# Reading a two-helix interface on acetyl-coenzyme A synthetase

The target is acetyl-coenzyme A synthetase from Peptococcaceae, possibly a single domain of it.

Target sequence: MGVCSLRAVQEEMGLIDGRQRDGIVVDRQFVSYFLIESALLEYPGVIEAGAVSDCVDRQDPAESQVLRIFLSLDDSVKVDFEALQEGVKEYIRRKFGFKGPIIVREREKLPMTRSGKIMRTILKEWS

Starting binder, a 65-residue minibinder: SIIDRIIEKMTMKDLLALYRILMRRLVELREEGKNKKEERMIFRILYKLRFRMFEIVEEWIRENQ

Computed backbone of the complex, before any changes:
Amino acid sequence: MGVCSLRAVQEEMGLIDGRQRDGIVVDRQFVSYFLIESALLEYPGVIEAGAVSDCVDRQDPAESQVLRIFLSLDDSVKVDFEALQEGVKEYIRRKFGFKGPIIVREREKLPMTRSGKIMRTILKEWS
Amino acid sequence: SIIDRIIEKMTMKDLLALYRILMRRLVELREEGKNKKEERMIFRILYKLRFRMFEIVEEWIRENQ
């Protein structure tokens, strides 16, 4: 098992969303949606998390990014969703340095492939 | 954490096997909708497994340049 061919490993990682090519740019550094989602899962009350972005100005995409976060939440934190939204935004800004608009939405269930990948095309449609 | 230490020592084969088991359980939990605590725990572990597998792949790529 220590000597799997690189091709075999890449094929297995493809089944489980091996490399996250989608993300945002912060201070000229790429931050994958996968990393953003991983951080969100450590936030109290978050059950599932999905992240996507778009840009408002196609002529300046890196400076006009909008981060859209969709959360499945424990019932205990839904009581004050506005406070949770502000807490999550502050957490993400502190953790990743993102300065653009952050929009947080609650969903009962996130769209997911059979391999556990967030279906970002659907998240974009929800935006 | 103890889960992080366990994952750090697992081979790629073991990581994939565990991932598949936990995905099957996650599907059951999402269909039932009754145990959000377990669902949260499994979803977090799945992301930790994916992170670890990415690290291994990146190391292999680096070693084969």
């Amino acid at each position: 098992m220590g000597v799997c061919s690189l091709r075999a490993v890449q094929e297995e990682m493809g089944l489980i969303d091996g490399r996250q090519r989608d993300g945002i740019v912060v201070d000229r550094q790429f931050v994958s949606y996968f990393l953003i989602e991983s951080a969100l899962l450590e936030y109290p009350g978050v059950i599932e998390a999905g992240a996507v972005s778009d840009c408002v100005d196609r002529q300046d995409p890196a400076e006009s990014q909008v981060l859209r976060i969709f959360l499945s939440l424990d019932d205990s934190v839904k009581v004050d969703f506005e406070a949770l939204q502000e807490g999550v935004k502050e957490y993400i800004r502190r953790k990743f340095g993102f300065k653009g608009p952050i929009i947080v939405r609650e969903r009962e269930k996130l769209p997911m492939t059979r391999s556990g990948k967030i279906m970002r095309t659907i998240l974009k449609e929800w935006s | 954490s103890i889960i992080d230490r366990i994952i750090e020592k697992m081979t790629m084969k073991d990581l994939l096997a565990l991932y598949r088991i936990l995905m099957r359980r996650l599907v059951e939990l999402r269909e039932e909708g009754k145990n959000k605590k377990e669902e949260r725990m499994i979803f977090r572990i799945l992301y930790k497994l994916r992170f670890r597998m990415f690290e291994i792949v990146e190391e292999w790529i680096r070693e084969n340049q």

Every structure and every effect on binding described here is computed by a structure prediction model; these are plausible estimates, and nothing has been measured.

## The middle of helix 2 and the outer part of helix 3

Is binding lost with L26E? Yes, predicted binding falls by a large margin, and the starting design remains the reference. Leu26 sits on the binder's helix 2, where it rests against the target's Met112. With glutamate there, the model no longer settles on a clear placement for the binder, so no new contacts can be read. A likely reason is polarity: a charged side chain is a poor partner for the greasy surface of Met112.

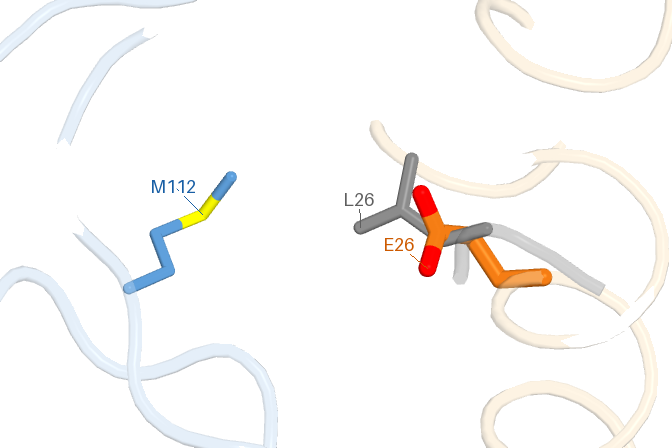
Close-up of L26E near the target's Met112, with the old side chain gray, the new one orange and the target blue. Dashes in these pictures mark polar contacts in a single prediction; a bond that most other predictions lack is treated as absent in the text.

Now helix 3, and F54D: good idea or bad idea for binding? A bad idea, by prediction; binding drops steeply and the reference stands. Phe54 of the binder lies over the target's Met13, Gly18 and Gln20. Aspartate leaves no dependable pose to examine. It is smaller than phenylalanine and charged, so it probably cannot replace the nonpolar contact with Met13.

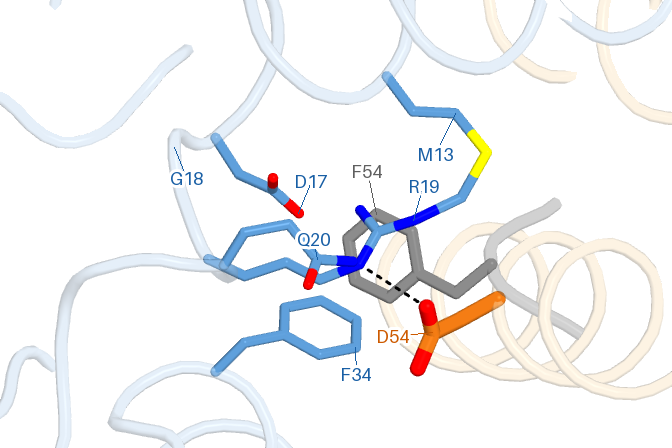
Close-up of F54D with the target's Met13, Gly18, Gln20 and Phe34 among the residues drawn.

Can you tell me whether binding to the target gets worse or better with the R30Y variant? Worse, most likely, and by a lot, so the reference is kept. In the reference, the binder's Arg30 does several jobs from helix 2. It forms a salt bridge with the target's Glu48, lies along Lys109 and Met112, and its side chain hydrogen-bonds to the backbone of Leu110. The tyrosine variant has no trustworthy pose. Tyrosine carries no positive charge, so losing the salt bridge is a reasonable explanation.

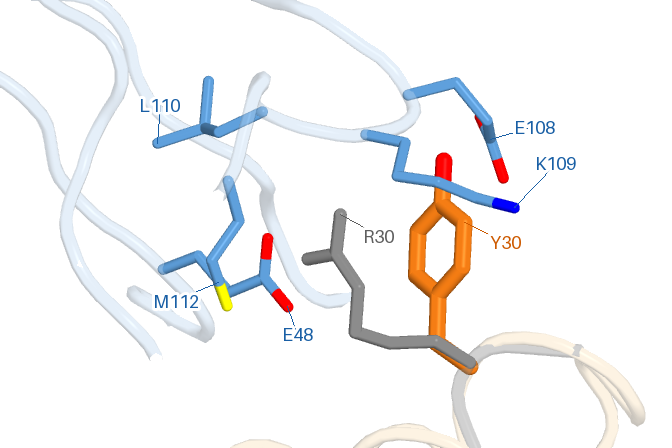
Close-up of R30Y, the variant laid onto the earlier design's pose, with the target's Glu48, Lys109, Leu110 and Met112 drawn.

What does the F54Y substitution do to the interaction between the binder and the target? It leaves the predicted interaction about unaltered, and the reference is not replaced. The contacts do move: Tyr54 touches the target's Ile16 and Phe34 in place of Met13, Gly18 and Gln20, while the binder's Tyr19 loses its contact with Ile16. Tyrosine is still large and aromatic, which may be why this exchange costs so little.

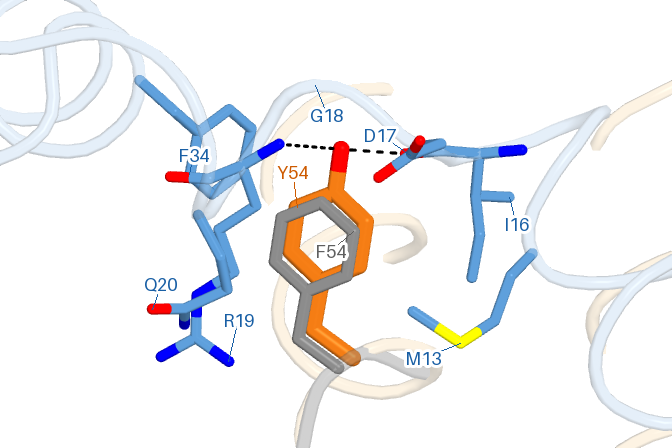
Close-up of F54Y with the target's Met13, Ile16, Gln20 and Phe34 among the residues drawn.

Do R30I and I61Q together make this binder stickier to the target? No, the pair is predicted to be far less sticky, and the reference holds. Arg30 has the salt bridge and backbone contact just described; Ile61, near the end of helix 3, only grazes the target's Leu6. Neither new side chain can be placed with confidence. Isoleucine, like tyrosine, cannot form a salt bridge with Glu48, which may explain much of the fall, but this step cannot separate the two substitutions.

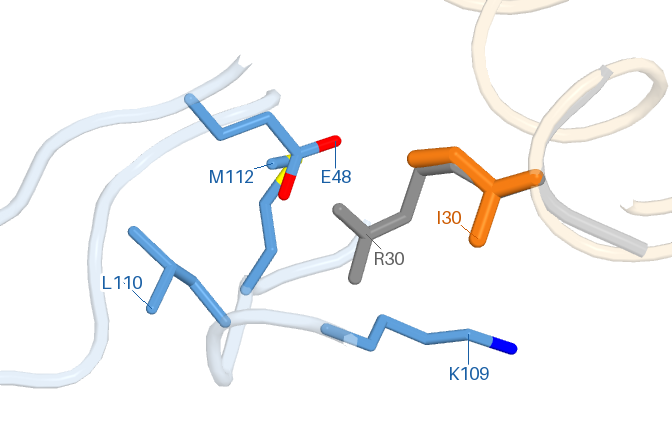
Close-up of R30I, the variant laid onto the earlier design's pose, with the target's Glu48, Lys109, Leu110 and Met112 drawn.

Back to position 54: is binding lost with F54M? No, it is gained, by prediction, and this variant becomes the new reference. Met54 reaches the target's Leu15 and Phe34 instead of Met13, Gly18 and Gln20. Around it, the binder's Leu16 and Tyr19 now meet Met13, and Met12 meets Val9. There are losses too: Leu16 leaves Glu12, Tyr19 leaves Ile16, and Arg50 gives up a hydrogen bond to the backbone of Ile16. Methionine is nonpolar and unbranched, which probably suits the greasy pair Leu15 and Phe34.

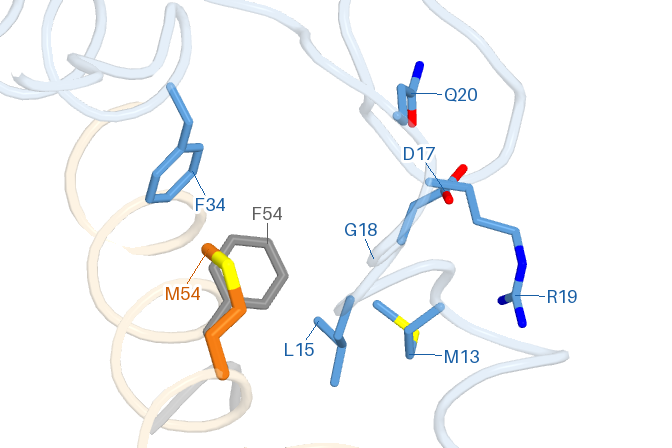
Close-up of F54M with the target's Met13, Leu15, Gln20 and Phe34 among the residues drawn.

## The central stretch of helix 3

The next step makes two changes on helix 3, F43H and F51L: good idea or bad idea for binding? A bad idea; predicted binding drops heavily, and the F54M design stays as the reference. Phe43 touches the target's Leu41, Glu48 and Met112, while His43 touches Ile47 and Glu48. Phe51 lies against Phe34, but Leu51 ends up beside Glu42. The whole pose shifts, and Tyr19 loses its hydrogen bond to the backbone of Ser115. Both substitutions give up nonpolar contacts, a plausible cause, though their shares cannot be told apart.

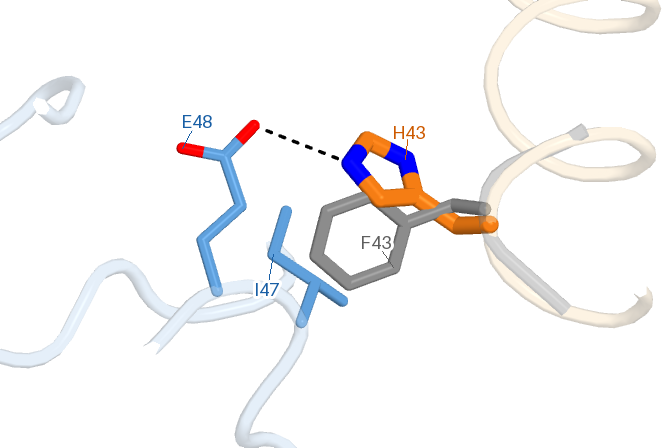
Close-up of F43H, the old binder laid onto the new pose, with the target's Ile47 and Glu48 drawn.

And R40Y: does binding to the target get worse or better? Worse, most likely, and by a wide margin; the reference does not change. The binder's Arg40 lies against the target's Val46 and Ile47, and its side chain hydrogen-bonds to the backbone of Leu41 and Val46. With tyrosine, no placement is reliable. Arginine has several hydrogen-bonding groups where tyrosine has a single hydroxyl, so the backbone contacts may be hard to replace.

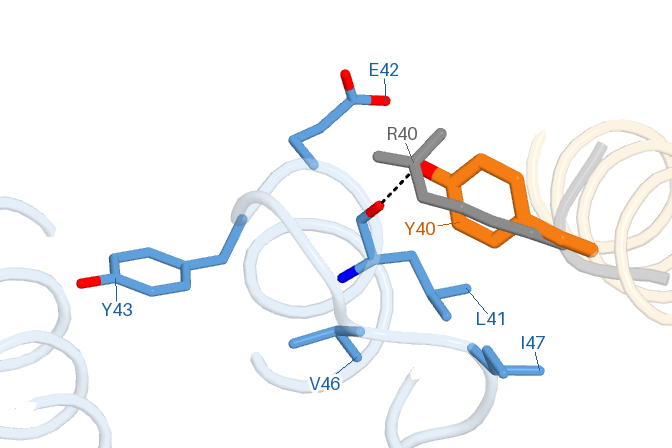
Close-up of R40Y with the target's Leu41, Tyr43, Val46 and Ile47 among the residues drawn.

How do R20Q, on helix 2, and Y47F, on helix 3, alter the interaction when made together? The interaction is greatly diminished, by prediction, so the reference is retained. Arg20 pairs with the target's Glu12 in a salt bridge; Gln20 finds no steady partner. Tyr47 rests among Phe34, Glu37, Ser38 and Leu41 and hydrogen-bonds to Glu37. Phe47 keeps all the packing and loses only that bond. Two polar links disappear at once, which fits the drop, but this step does not say which matters more.

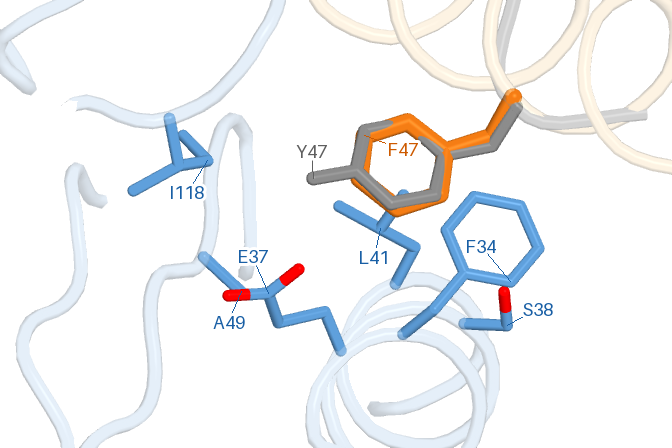
Close-up of Y47F with the target's Phe34, Glu37, Ser38 and Leu41 among the residues drawn.

Do F43Y and Y47W make this binder stickier to the target? No, much less sticky, the model predicts, and the reference survives. Phe43 has its contacts with Leu41, Glu48 and Met112, and Tyr47 its hydrogen bond to Glu37. The new pair yields no firm pose. All the side chains involved are aromatic, so aromaticity alone is evidently not enough. Changes in size and polarity may be to blame, but the contacts do not show how, or which substitution does the harm.

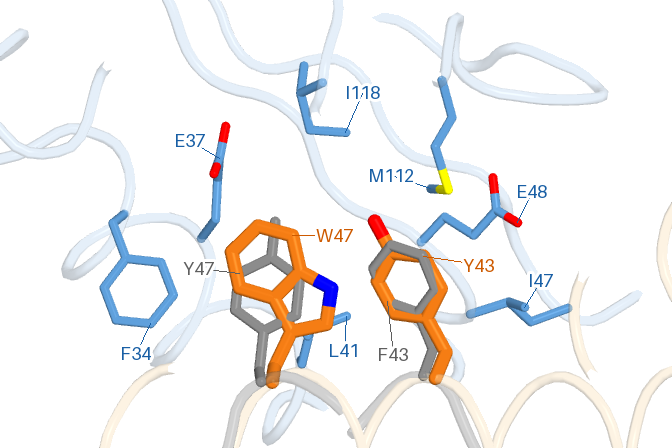
Close-up of Y47W and F43Y with the target's Phe34, Glu37, Leu41, Glu48 and Met112 among the residues drawn.

Is binding lost with E39R and Y47F in the same design? Yes, predicted binding declines, plainly though not drastically, and the reference stays. On paper, E39R looks helpful: Glu39 sits near the target's Glu48, like charge beside like, while Arg39 forms a salt bridge with it and still touches Ile47. The binder's Lys36 also gains a salt bridge with Asp75, though it comes close to the like-charged Lys78. Against that, Phe47 lacks the hydrogen bond to Glu37, and Arg44 no longer touches Leu41. The lost contacts may outweigh the new ones, but the two substitutions remain entangled.

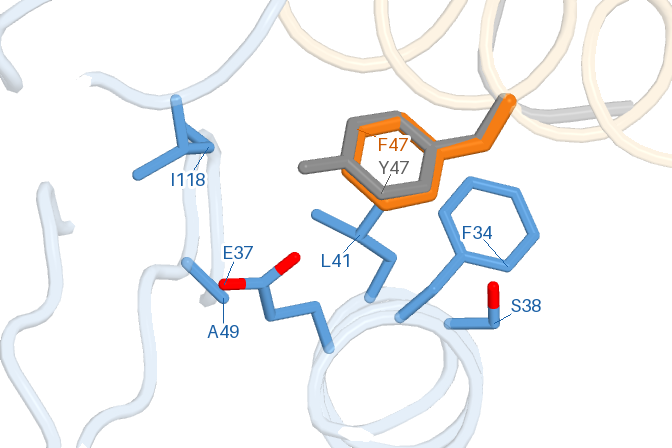
Close-up of Y47F, from the variant that also carries E39R, with the target's Phe34, Glu37, Ser38 and Leu41 among the residues drawn.

## Around the target's Met112

We return to helix 2 with L26Y: good idea or bad idea for binding? A good idea; predicted affinity rises, and this design becomes the reference, carrying F54M with it. Tyr26 keeps the contact with the target's Met112 and adds a hydrogen bond to Glu48. Meanwhile, the binder's Glu39 no longer touches Ile47 or crowds the like-charged Glu48. Tyrosine offers both an aromatic face and a polar hydroxyl, which probably suits a spot with a greasy neighbor and an acidic one.

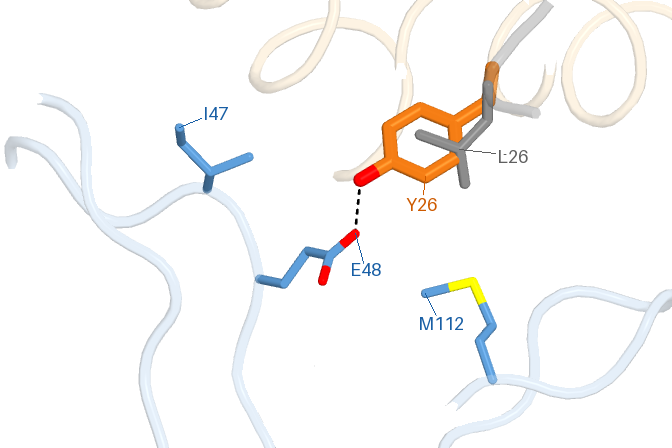
Close-up of L26Y with the target's Ile47, Glu48 and Met112 drawn.

What about V27F, next door on helix 2, combined with F51Y on helix 3: does binding get worse or better? Better, most likely, and the pair is carried forward as the new reference. Val27 has no steady contact with the target, whereas Phe27 reaches Met112 and Arg114. Tyr51 stays against Phe34, just as Phe51 did. The binder's Trp60 also gains a hydrogen bond to the backbone of Met1. The larger side chain at 27 adds nonpolar contact, a likely contributor, but the step does not isolate it from F51Y.

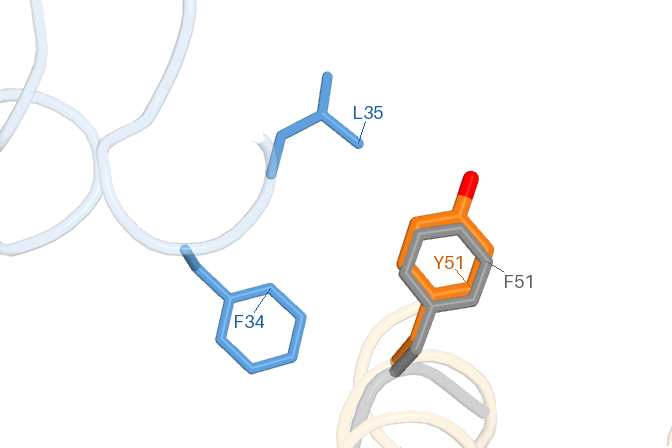
Close-up of F51Y with the target's Phe34 and Leu35 drawn.

## The outer half of helix 3

How does the pair Y47R and R50I alter the interaction between the binder and the target? The interaction is severely diminished, by prediction, and the reference stands. Tyr47 still holds its place by Phe34, Glu37, Ser38 and Leu41, and Arg50 lies against Met13, Phe34 and Lys117. Neither replacement has a believable position. Arg47 puts a charge beside the nonpolar Phe34 and Leu41, which may hurt even with the acidic Glu37 nearby. How much R50I adds is unknown.

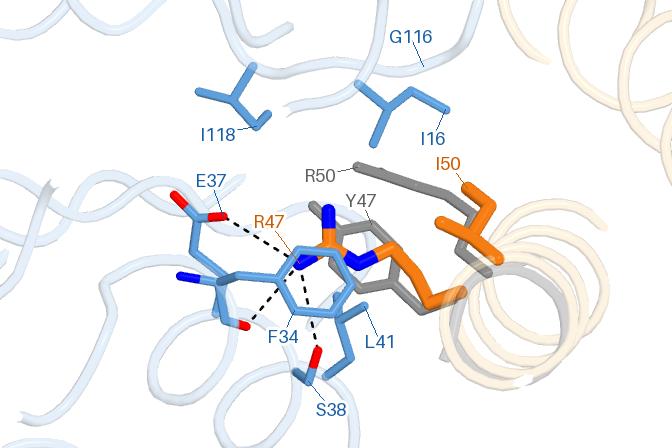
Close-up of Y47R and R50I with the target's Ile16, Phe34, Glu37 and Leu41 among the residues drawn.

Does V57T make this binder stickier to the target? No, about equally sticky, according to the model, so the reference is left alone. Val57 touches the target's Leu6 and Ile16; Thr57 keeps only Ile16, and Trp60 loses its contact with Val3. Threonine is close to valine in size, which may be why the swap is tolerated despite its added polarity.

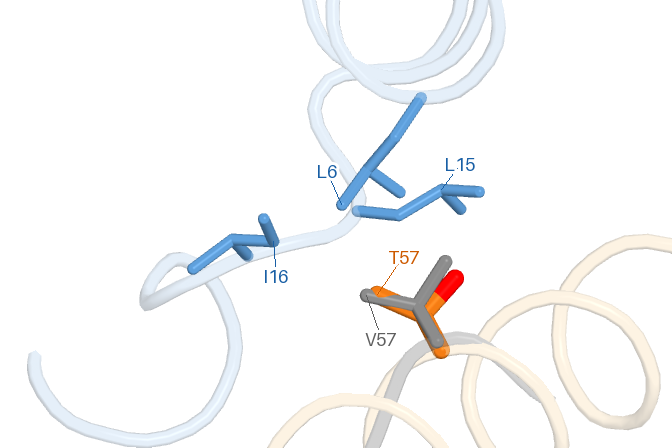
Close-up of V57T with the target's Leu6, Leu15 and Ile16 drawn.

Finally for Tyr47, is binding lost with Y47F on its own? Yes, predicted binding declines, a plain loss, and the reference keeps its tyrosine. Phe47 still touches Phe34, Glu37, Ser38 and Leu41, but the hydrogen bond to Glu37 is gone. Elsewhere, Lys36 gains a salt bridge with Glu108, while Trp60 loses its bond to the Met1 backbone. With the packing at 47 intact, the missing link to Glu37 is the likeliest reason, though the change at Trp60 may contribute.

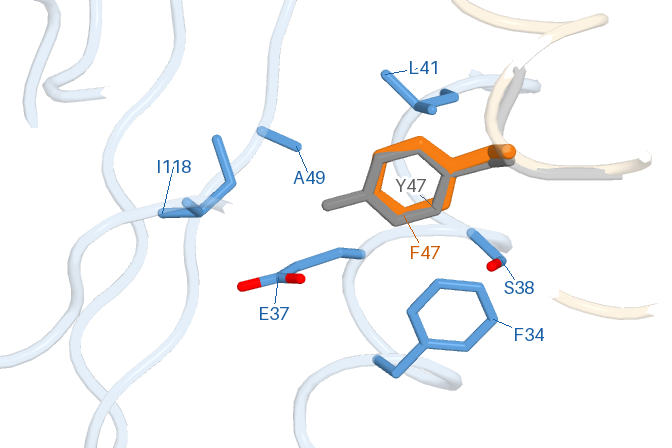
Close-up of Y47F made alone, with the target's Phe34, Glu37, Ser38 and Leu41 among the residues drawn.

That leaves the design with F54M, L26Y, V27F and F51Y as the best overall, predicted to bind far better than the starting binder.

Final binder: SIIDRIIEKMTMKDLLALYRILMRRYFELREEGKNKKEERMIFRILYKLRYRMMEIVEEWIRENQ

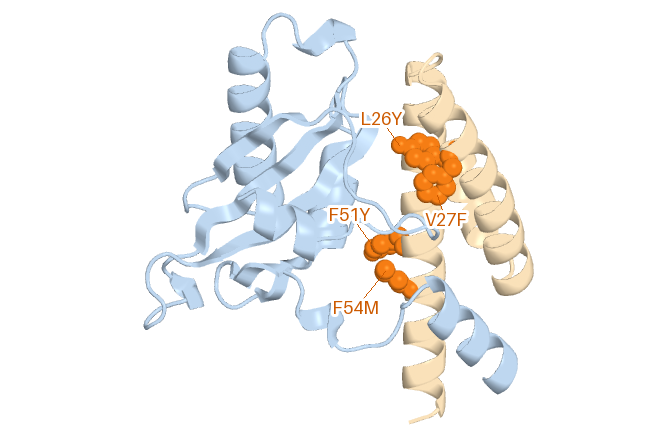
The whole final complex, target pale blue and binder pale orange, with the side chains that differ from the start shown as orange spheres.

## What this target wants from a binder

What, then, do the predictions favor? Along helix 2, they favor a side chain at 26 that can both cover the target's Met112 and hydrogen-bond to Glu48: tyrosine does well, glutamate badly. At 30 they favor arginine, which pairs with Glu48 and reaches the Leu110 backbone; both uncharged replacements fare far worse, one of them in company. Phenylalanine at 27 is promising for its contact with Met112 and Arg114, but it was tried only alongside F51Y. Arginine at 20, facing Glu12, also looks worth keeping, with the same kind of doubt.

Along helix 3, they favor tyrosine at 47, which combines packing around Phe34 and Leu41 with a hydrogen bond to Glu37. Arginine at 40 suits the exposed backbone at Leu41 and Val46. Position 54 wants a sizable, largely nonpolar side chain, with methionine ahead of phenylalanine and tyrosine, and aspartate to be avoided. Phenylalanine at 43 and an aromatic at 51 are sensible to keep, though every test of them came in a pair. Position 57 is more forgiving: valine and threonine score alike.

The broad lesson is to match both halves of this surface: greasy side chains for Met112, Leu15 and Phe34, and well-placed polar or positive ones for Glu48, Glu37 and Glu12. What to avoid is a negative charge against the greasy patches, or the loss of an arginine that holds an acidic residue or the backbone. A new salt bridge, as E39R shows, does not guarantee a better prediction for the design as a whole.